# Side-chain swaps in a minibinder against a putative Se/S carrier protein-like domain

The target was a putative Se/S carrier protein-like domain-containing protein from Lachnospiraceae.

Target sequence: MADNGHDFITTFFSHYGAMRYKKKCDEYQIKAKLMPVPRNLSSSCGTCVGSDRLADNVLSDPSVTDEIEQIFALDEVEKNGKTQKEYQLIFPK

Starting binder: SSEEEEEALRDFREFAEDLMNGVAKENPKSPEKKIEVVRLILYSYIENNYPESLYERLEKEAEKIVEEFKKRLEKAKQ

Backbone model:
């Protein structure tokens, strides 16, 4: 499965949550994009944020984090003896 | 080419329709907030998914979609 060029994908309960997260990322100069949720992931809202990192300052704000449904991290996994990259759920545990 | 532009417009409208439907259902957001959300996501989607050569065409379409969304919200208010 091809990587989407983002180390993290965050999904949300609402489009408003996605927009607020994107704006907060911009505030902290985190490279982030609003995009459709990739086909291999499911979410309550069809829009997610792809980003190159997660910031503790963003994730400590309840007005932002109350809208977060899931966070996925791009990680290496082995399949059939080959290493490949897949998005892994890191929140909620 | 015009074929690439028509395909891009069709794809963009499909995304926009799903977006409008999803945002319209979100409570308790004000109509003004819903319009802001739709506009911002449409412009971000253009920037992230299409070459710059299509921006003028797609941004014009985005503004038509925003006006359509305003009308939908006004009808729902009645």

Every structure and every effect on binding described here was computed rather than measured.

(1) Leu19 to Val in helix 1 and Asn48 to Asp in helix 2 were evaluated together, and the prediction was highly favorable. Val19, like leucine, rested against the target's His15. Asp48 kept asparagine's contact with target Lys33 and added a salt bridge to Lys22 and a hydrogen bond to the Leu34 backbone, suggesting that an acid suited this lysine-flanked site. The variant became the baseline.

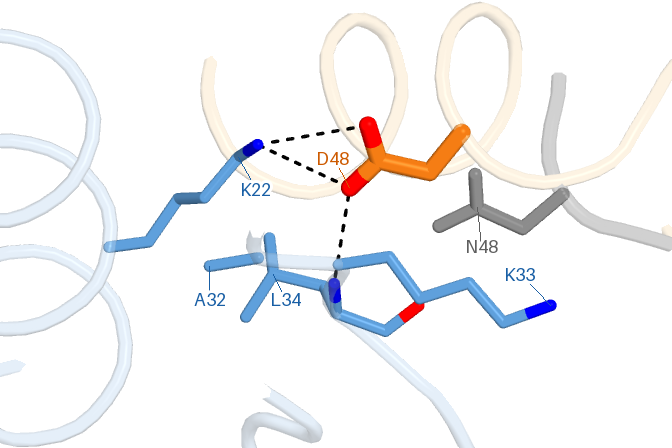
Asn48 to Asp near target Lys22, Lys33 and Leu34, with the old side chain gray, the new one orange and target residues blue. The close-ups each come from a single predicted structure, whose polar contacts are dashed; the text follows the consensus of the predictions, so the two can differ.

(2) The binder was altered by Glu26 to Arg in the loop, with Leu40 to Pro and Ile41 to Ala in helix 2. Its predicted grip loosened greatly, and no reliable pose emerged. Glu26 had hydrogen-bonded to target His15, Leu40 had covered Met19, and Ile41 had touched His15, Met19 and Leu34. Proline may also have distorted the helix.

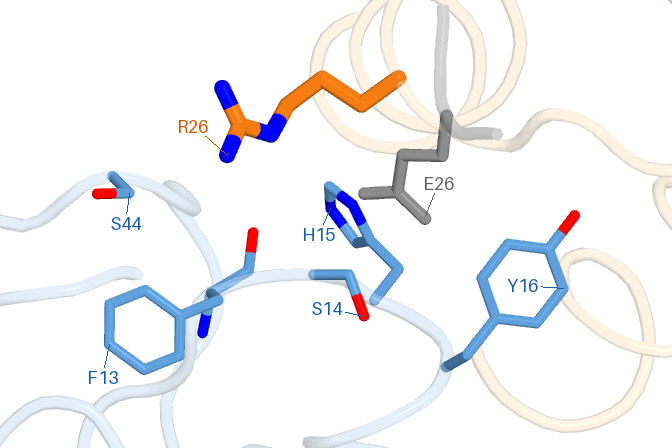
Glu26 to Arg, overlaid on the baseline pose near target Ser14, His15 and Tyr16.

(3) With Lys29 to Pro in the loop and Asp48 to Glu in place, predicted binding was weaker than for the baseline. Pro29 still touched target Tyr16. Glu48 stayed against target Lys33 but lost the bonds to Lys22 and Leu34, so the longer acid may have fitted poorly.

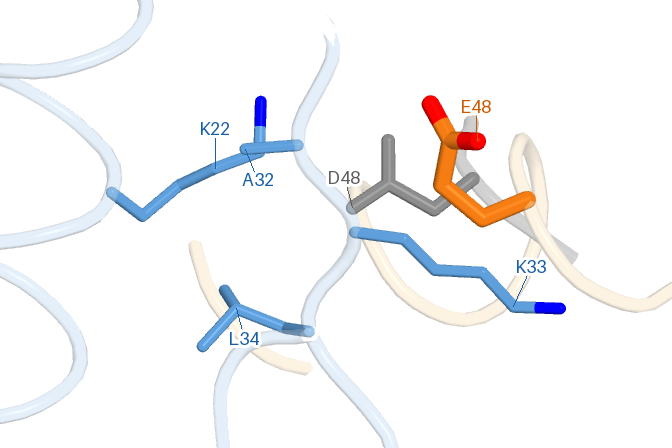
Asp48 to Glu near target Lys22, Lys33 and Leu34.

(4) Adding Lys29 to Ala and, in helix 2, Ser44 to Ala was predicted to make little difference. Ala29 kept contact with target Tyr16 while removing a positive charge near Arg20, and position 44 only grazed the target either way. Neither swap was retained.

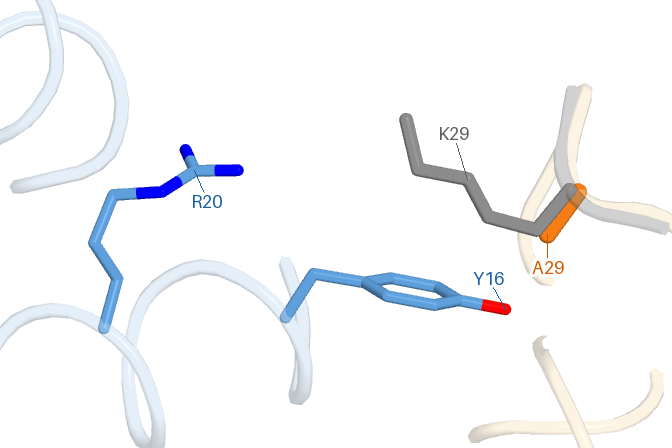
Lys29 to Ala near target Tyr16 and Arg20.

(5) Gly22 to Arg in helix 1 and Ile41 to Leu were assessed, and the prediction was strongly unfavorable. The complex could not be modelled with confidence. Gly22 had lain just beside target His15, perhaps leaving no room for arginine, while leucine may not have matched isoleucine's fit against His15, Met19 and Leu34.

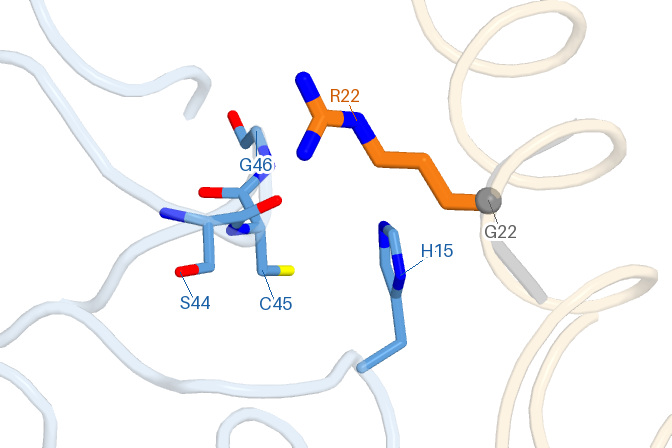
Gly22 to Arg, overlaid on the baseline pose near target His15, Cys45 and Gly46.

(6) The swaps Val19 to Leu and Asp48 to Lys sharply loosened the predicted grip, leaving no dependable pose. The starting binder had accommodated Leu19 against target His15, so suspicion fell on Lys48, which would put a positive charge beside the target's Lys22 and Lys33.

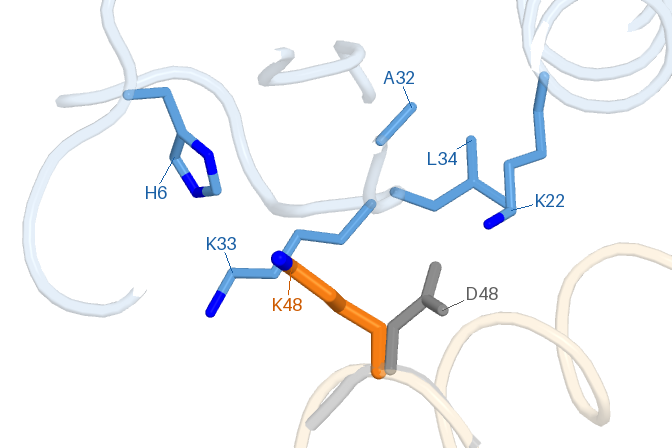
Asp48 to Lys, overlaid on the baseline pose near target Lys22, Lys33 and Leu34.

(7) With Val23 to Leu in helix 1 and Asn49 to Glu in helix 2, modelled binding was far weaker than for the baseline. Leu23 reached target Tyr16 as well as His15, and Glu49 exchanged asparagine's hydrogen bond to the Leu34 backbone for a salt bridge with target Lys33. However, the binder's Asp48 lost its bonds to Lys22 and Leu34, and its Tyr45 left Met35. The new contacts apparently did not repay these losses.

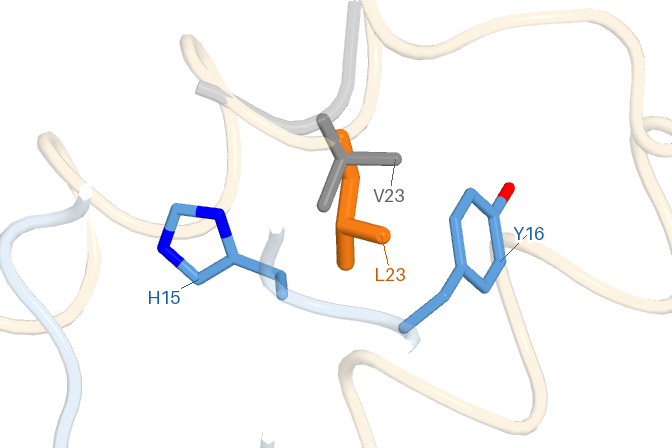
Val23 to Leu near target His15 and Tyr16.

(8) Introducing Lys33 to Arg and Asp48 to Val, both in helix 2, was expected to weaken binding greatly. No trustworthy pose was found. The binder's Lys33 had leaned on target Tyr16, and arginine conserved its charge. Valine could form no salt bridge with target Lys22, making it the likelier cause.

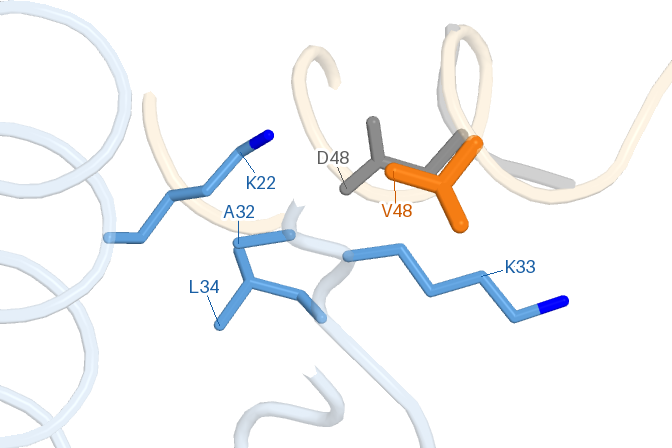
Asp48 to Val, overlaid on the baseline pose near target Lys22, Lys33 and Leu34.

(9) Lys34 to Ile in helix 2 and Ile41 to Glu were evaluated, and the computed effect was unfavorable. Position 34 gave up a faint contact with target Tyr16. Glu41 hydrogen-bonded to target His15 and Thr47 but left Leu34, and the cost of burying a charge beside Met19 may have outweighed those bonds. The binder's Glu26 also lost a bond to His15, and its Lys29 left Tyr16.

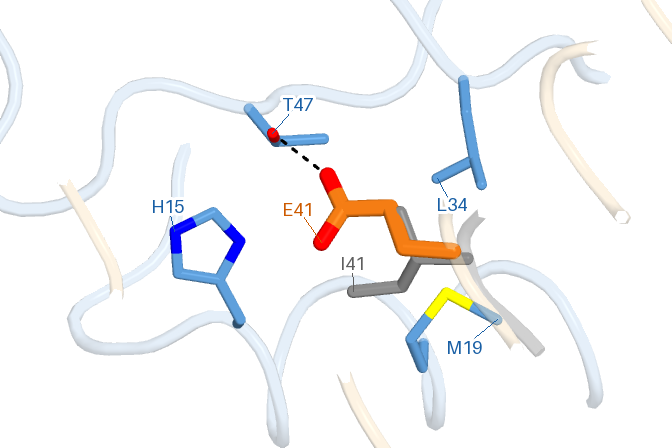
Ile41 to Glu near target His15, Met19, Leu34 and Thr47.

(10) Helix 2 was altered by Val37 to Ala, Leu40 to Lys and Asp48 to Glu. The predicted grip was much looser, and the pose was uncertain. Val37 had lain against target His15 and Tyr16, Leu40 against Met19, and Asp48 had paired with Lys22. Reduced nonpolar packing plausibly compounded a poorly fitting acid.

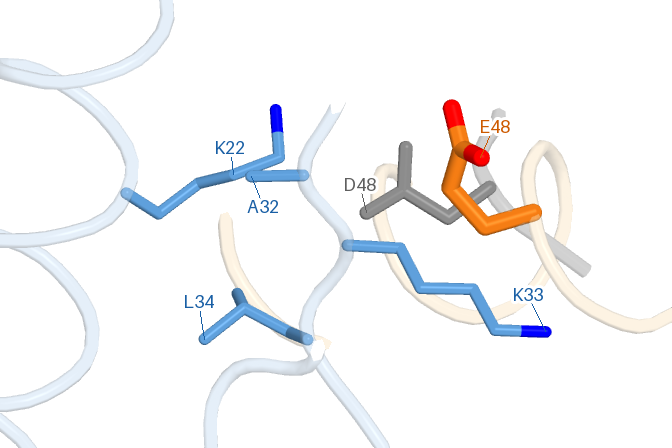
Asp48 to Glu near target Lys22, Lys33 and Leu34.

(11) With Asp18 to Gln in helix 1 and Pro28 to Leu in the loop, predicted binding was stronger than for the baseline. Neither original residue had held a steady contact. The longer, neutral Gln18 hydrogen-bonded to target His15 and Thr47 and lay against Gly46, while Leu28 took over from the binder's Lys29 on Tyr16. Glu26 traded a bond to His15 for one to the Tyr16 backbone. Either swap or both could have helped, and this variant became the baseline.

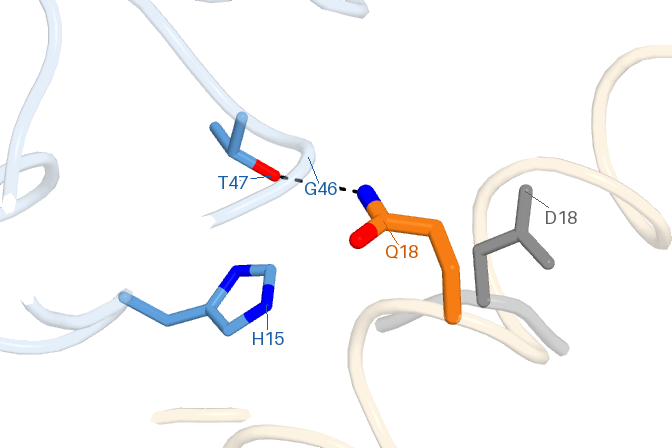
Asp18 to Gln near target His15, Gly46 and Thr47.

(12) Adding Glu3 to Pro in helix 1, Leu40 to Phe, and Glu52 to Lys in helix 3 was predicted to tighten binding. Positions 3 and 52 made no lasting contact with the target before or after. Leu40 had touched only target Met19, whereas the broader Phe40 also covered Lys22 and Lys23, probably along their nonpolar stems. The binder's Glu36 gained a salt bridge to Lys23. The ring seemed the likeliest contributor, and all three swaps entered the baseline.

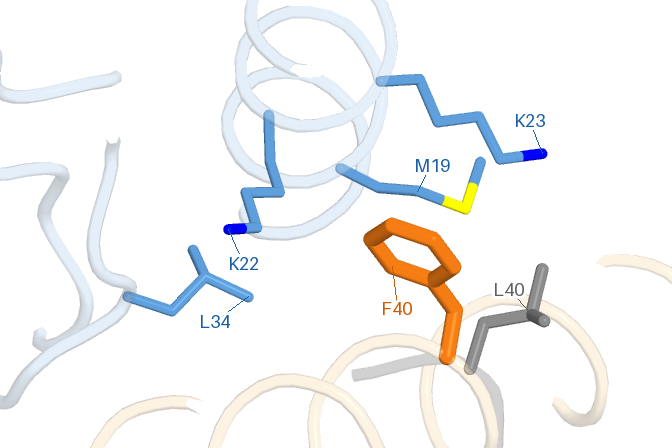
Leu40 to Phe near target Met19, Lys22 and Lys23.

(13) Glu36 to Met in helix 2 and Phe40 to Asp were examined, and the prediction was unfavorable. Met36 made no steady contact, forfeiting the salt bridge to target Lys23. Asp40 took up that bridge and still touched Met19, but left Lys22, and the binder's Ile41 and Ser44 came away from Leu34. A relocated charge pair seemed a poor substitute for aromatic packing.

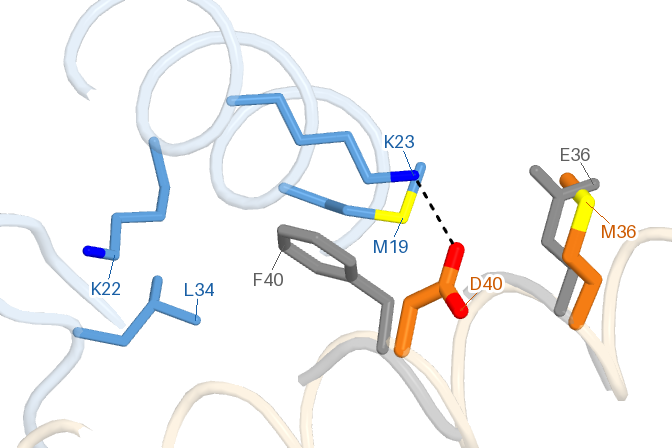
Phe40 to Asp and Glu36 to Met near target Met19, Lys22 and Lys23.

(14) The swaps Gln18 to Asp and Val37 to Ala loosened the modelled grip. Asp18 only brushed target His15, losing glutamine's hydrogen bonds to His15, Thr47 and the Gly46 backbone. Ala37 kept Tyr16 but no longer reached His15 or Met19. Both side chains were probably too short.

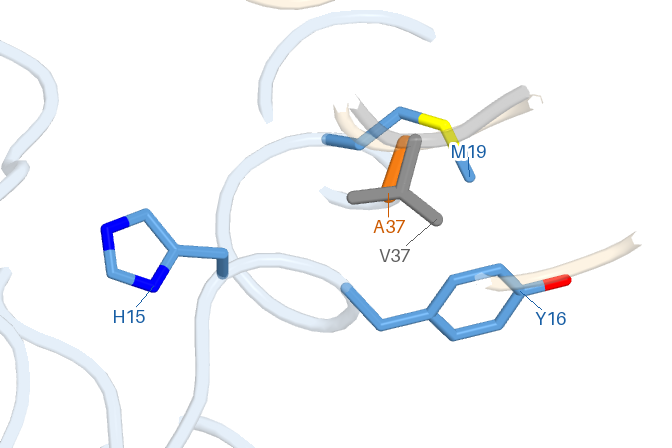
Val37 to Ala near target His15, Tyr16 and Met19.

(15) With Phe15 to Gln in helix 1 and Glu26 to Ser, predicted binding was far weaker than for the baseline. Phe15 had covered target Pro36 and Thr47, whereas glutamine scarcely met Pro36. Ser26 lost all of glutamate's contacts, including hydrogen bonds to the His15 and Tyr16 backbone, and the binder's Gln18 lost its bond to Thr47. Two anchors had apparently gone at once.

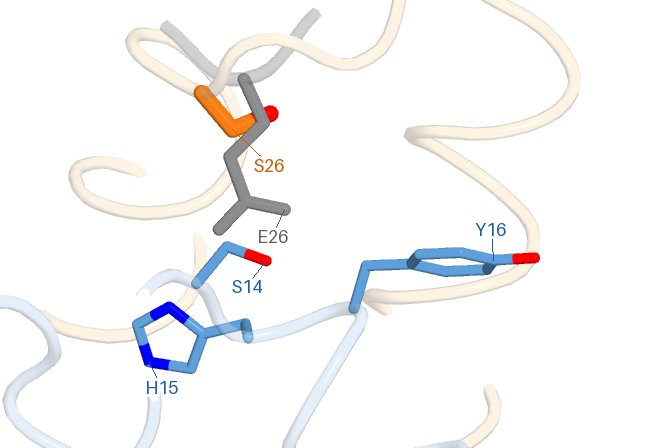
Glu26 to Ser near target Ser14, His15 and Tyr16.

(16) Introducing Gln18 to Phe and Glu36 to Arg was expected to weaken binding. Phe18 could not reproduce the amide's hydrogen bonds and merely skimmed target His15. Arg36 reversed the charge that had paired with Lys23 and made only slight contact with Met19. The baseline stood.

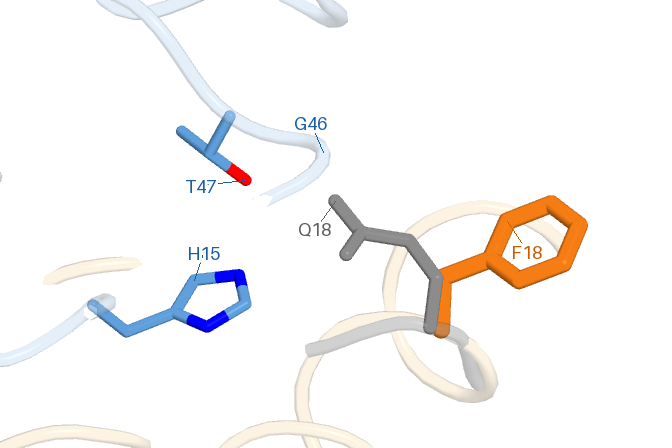
Gln18 to Phe near target His15, Gly46 and Thr47.

The best design overall was variant 12, which carried Glu3 to Pro, Asp18 to Gln, Leu19 to Val, Pro28 to Leu, Leu40 to Phe, Asn48 to Asp and Glu52 to Lys. It was predicted to bind far better than the starting binder, with a confidently modelled interface.

Final binder: SSPEEEEALRDFREFAEQVMNGVAKENLKSPEKKIEVVRFILYSYIEDNYPKSLYERLEKEAEKIVEEFKKRLEKAKQ

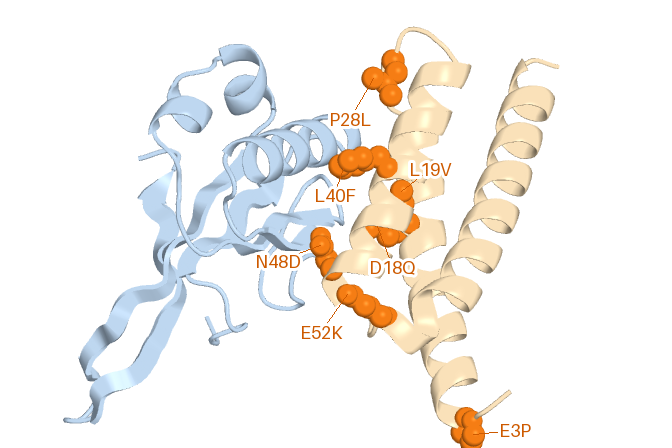
The whole final complex, with the target pale blue, the binder pale orange and side chains that differ from the start as orange spheres.

Although swaps were never tested singly, the predictions favored a nonpolar center ringed by polar groups of suitable reach. Binder Val19, Val23, Leu28, Val37 and Ile41 covered the target's His15, Tyr16, Met19 and Leu34, while aromatic Phe40 spanned Met19, Lys22 and Lys23, and Phe15 and Tyr45 met Pro36. Around them, the preferred partners were a long amide at binder position 18 for His15, Gly46 and Thr47, glutamate at 26 for the His15 and Tyr16 backbone, glutamate at 36 for Lys23, a short acid at 48 for Lys22, and asparagine at 49 for the Leu34 backbone. The predictions disfavored variants that placed positive charge near the target's lysines, lengthened or removed the acid at 48, enlarged Gly22, shortened Gln18 or Glu26, or put small or charged residues into the nonpolar center.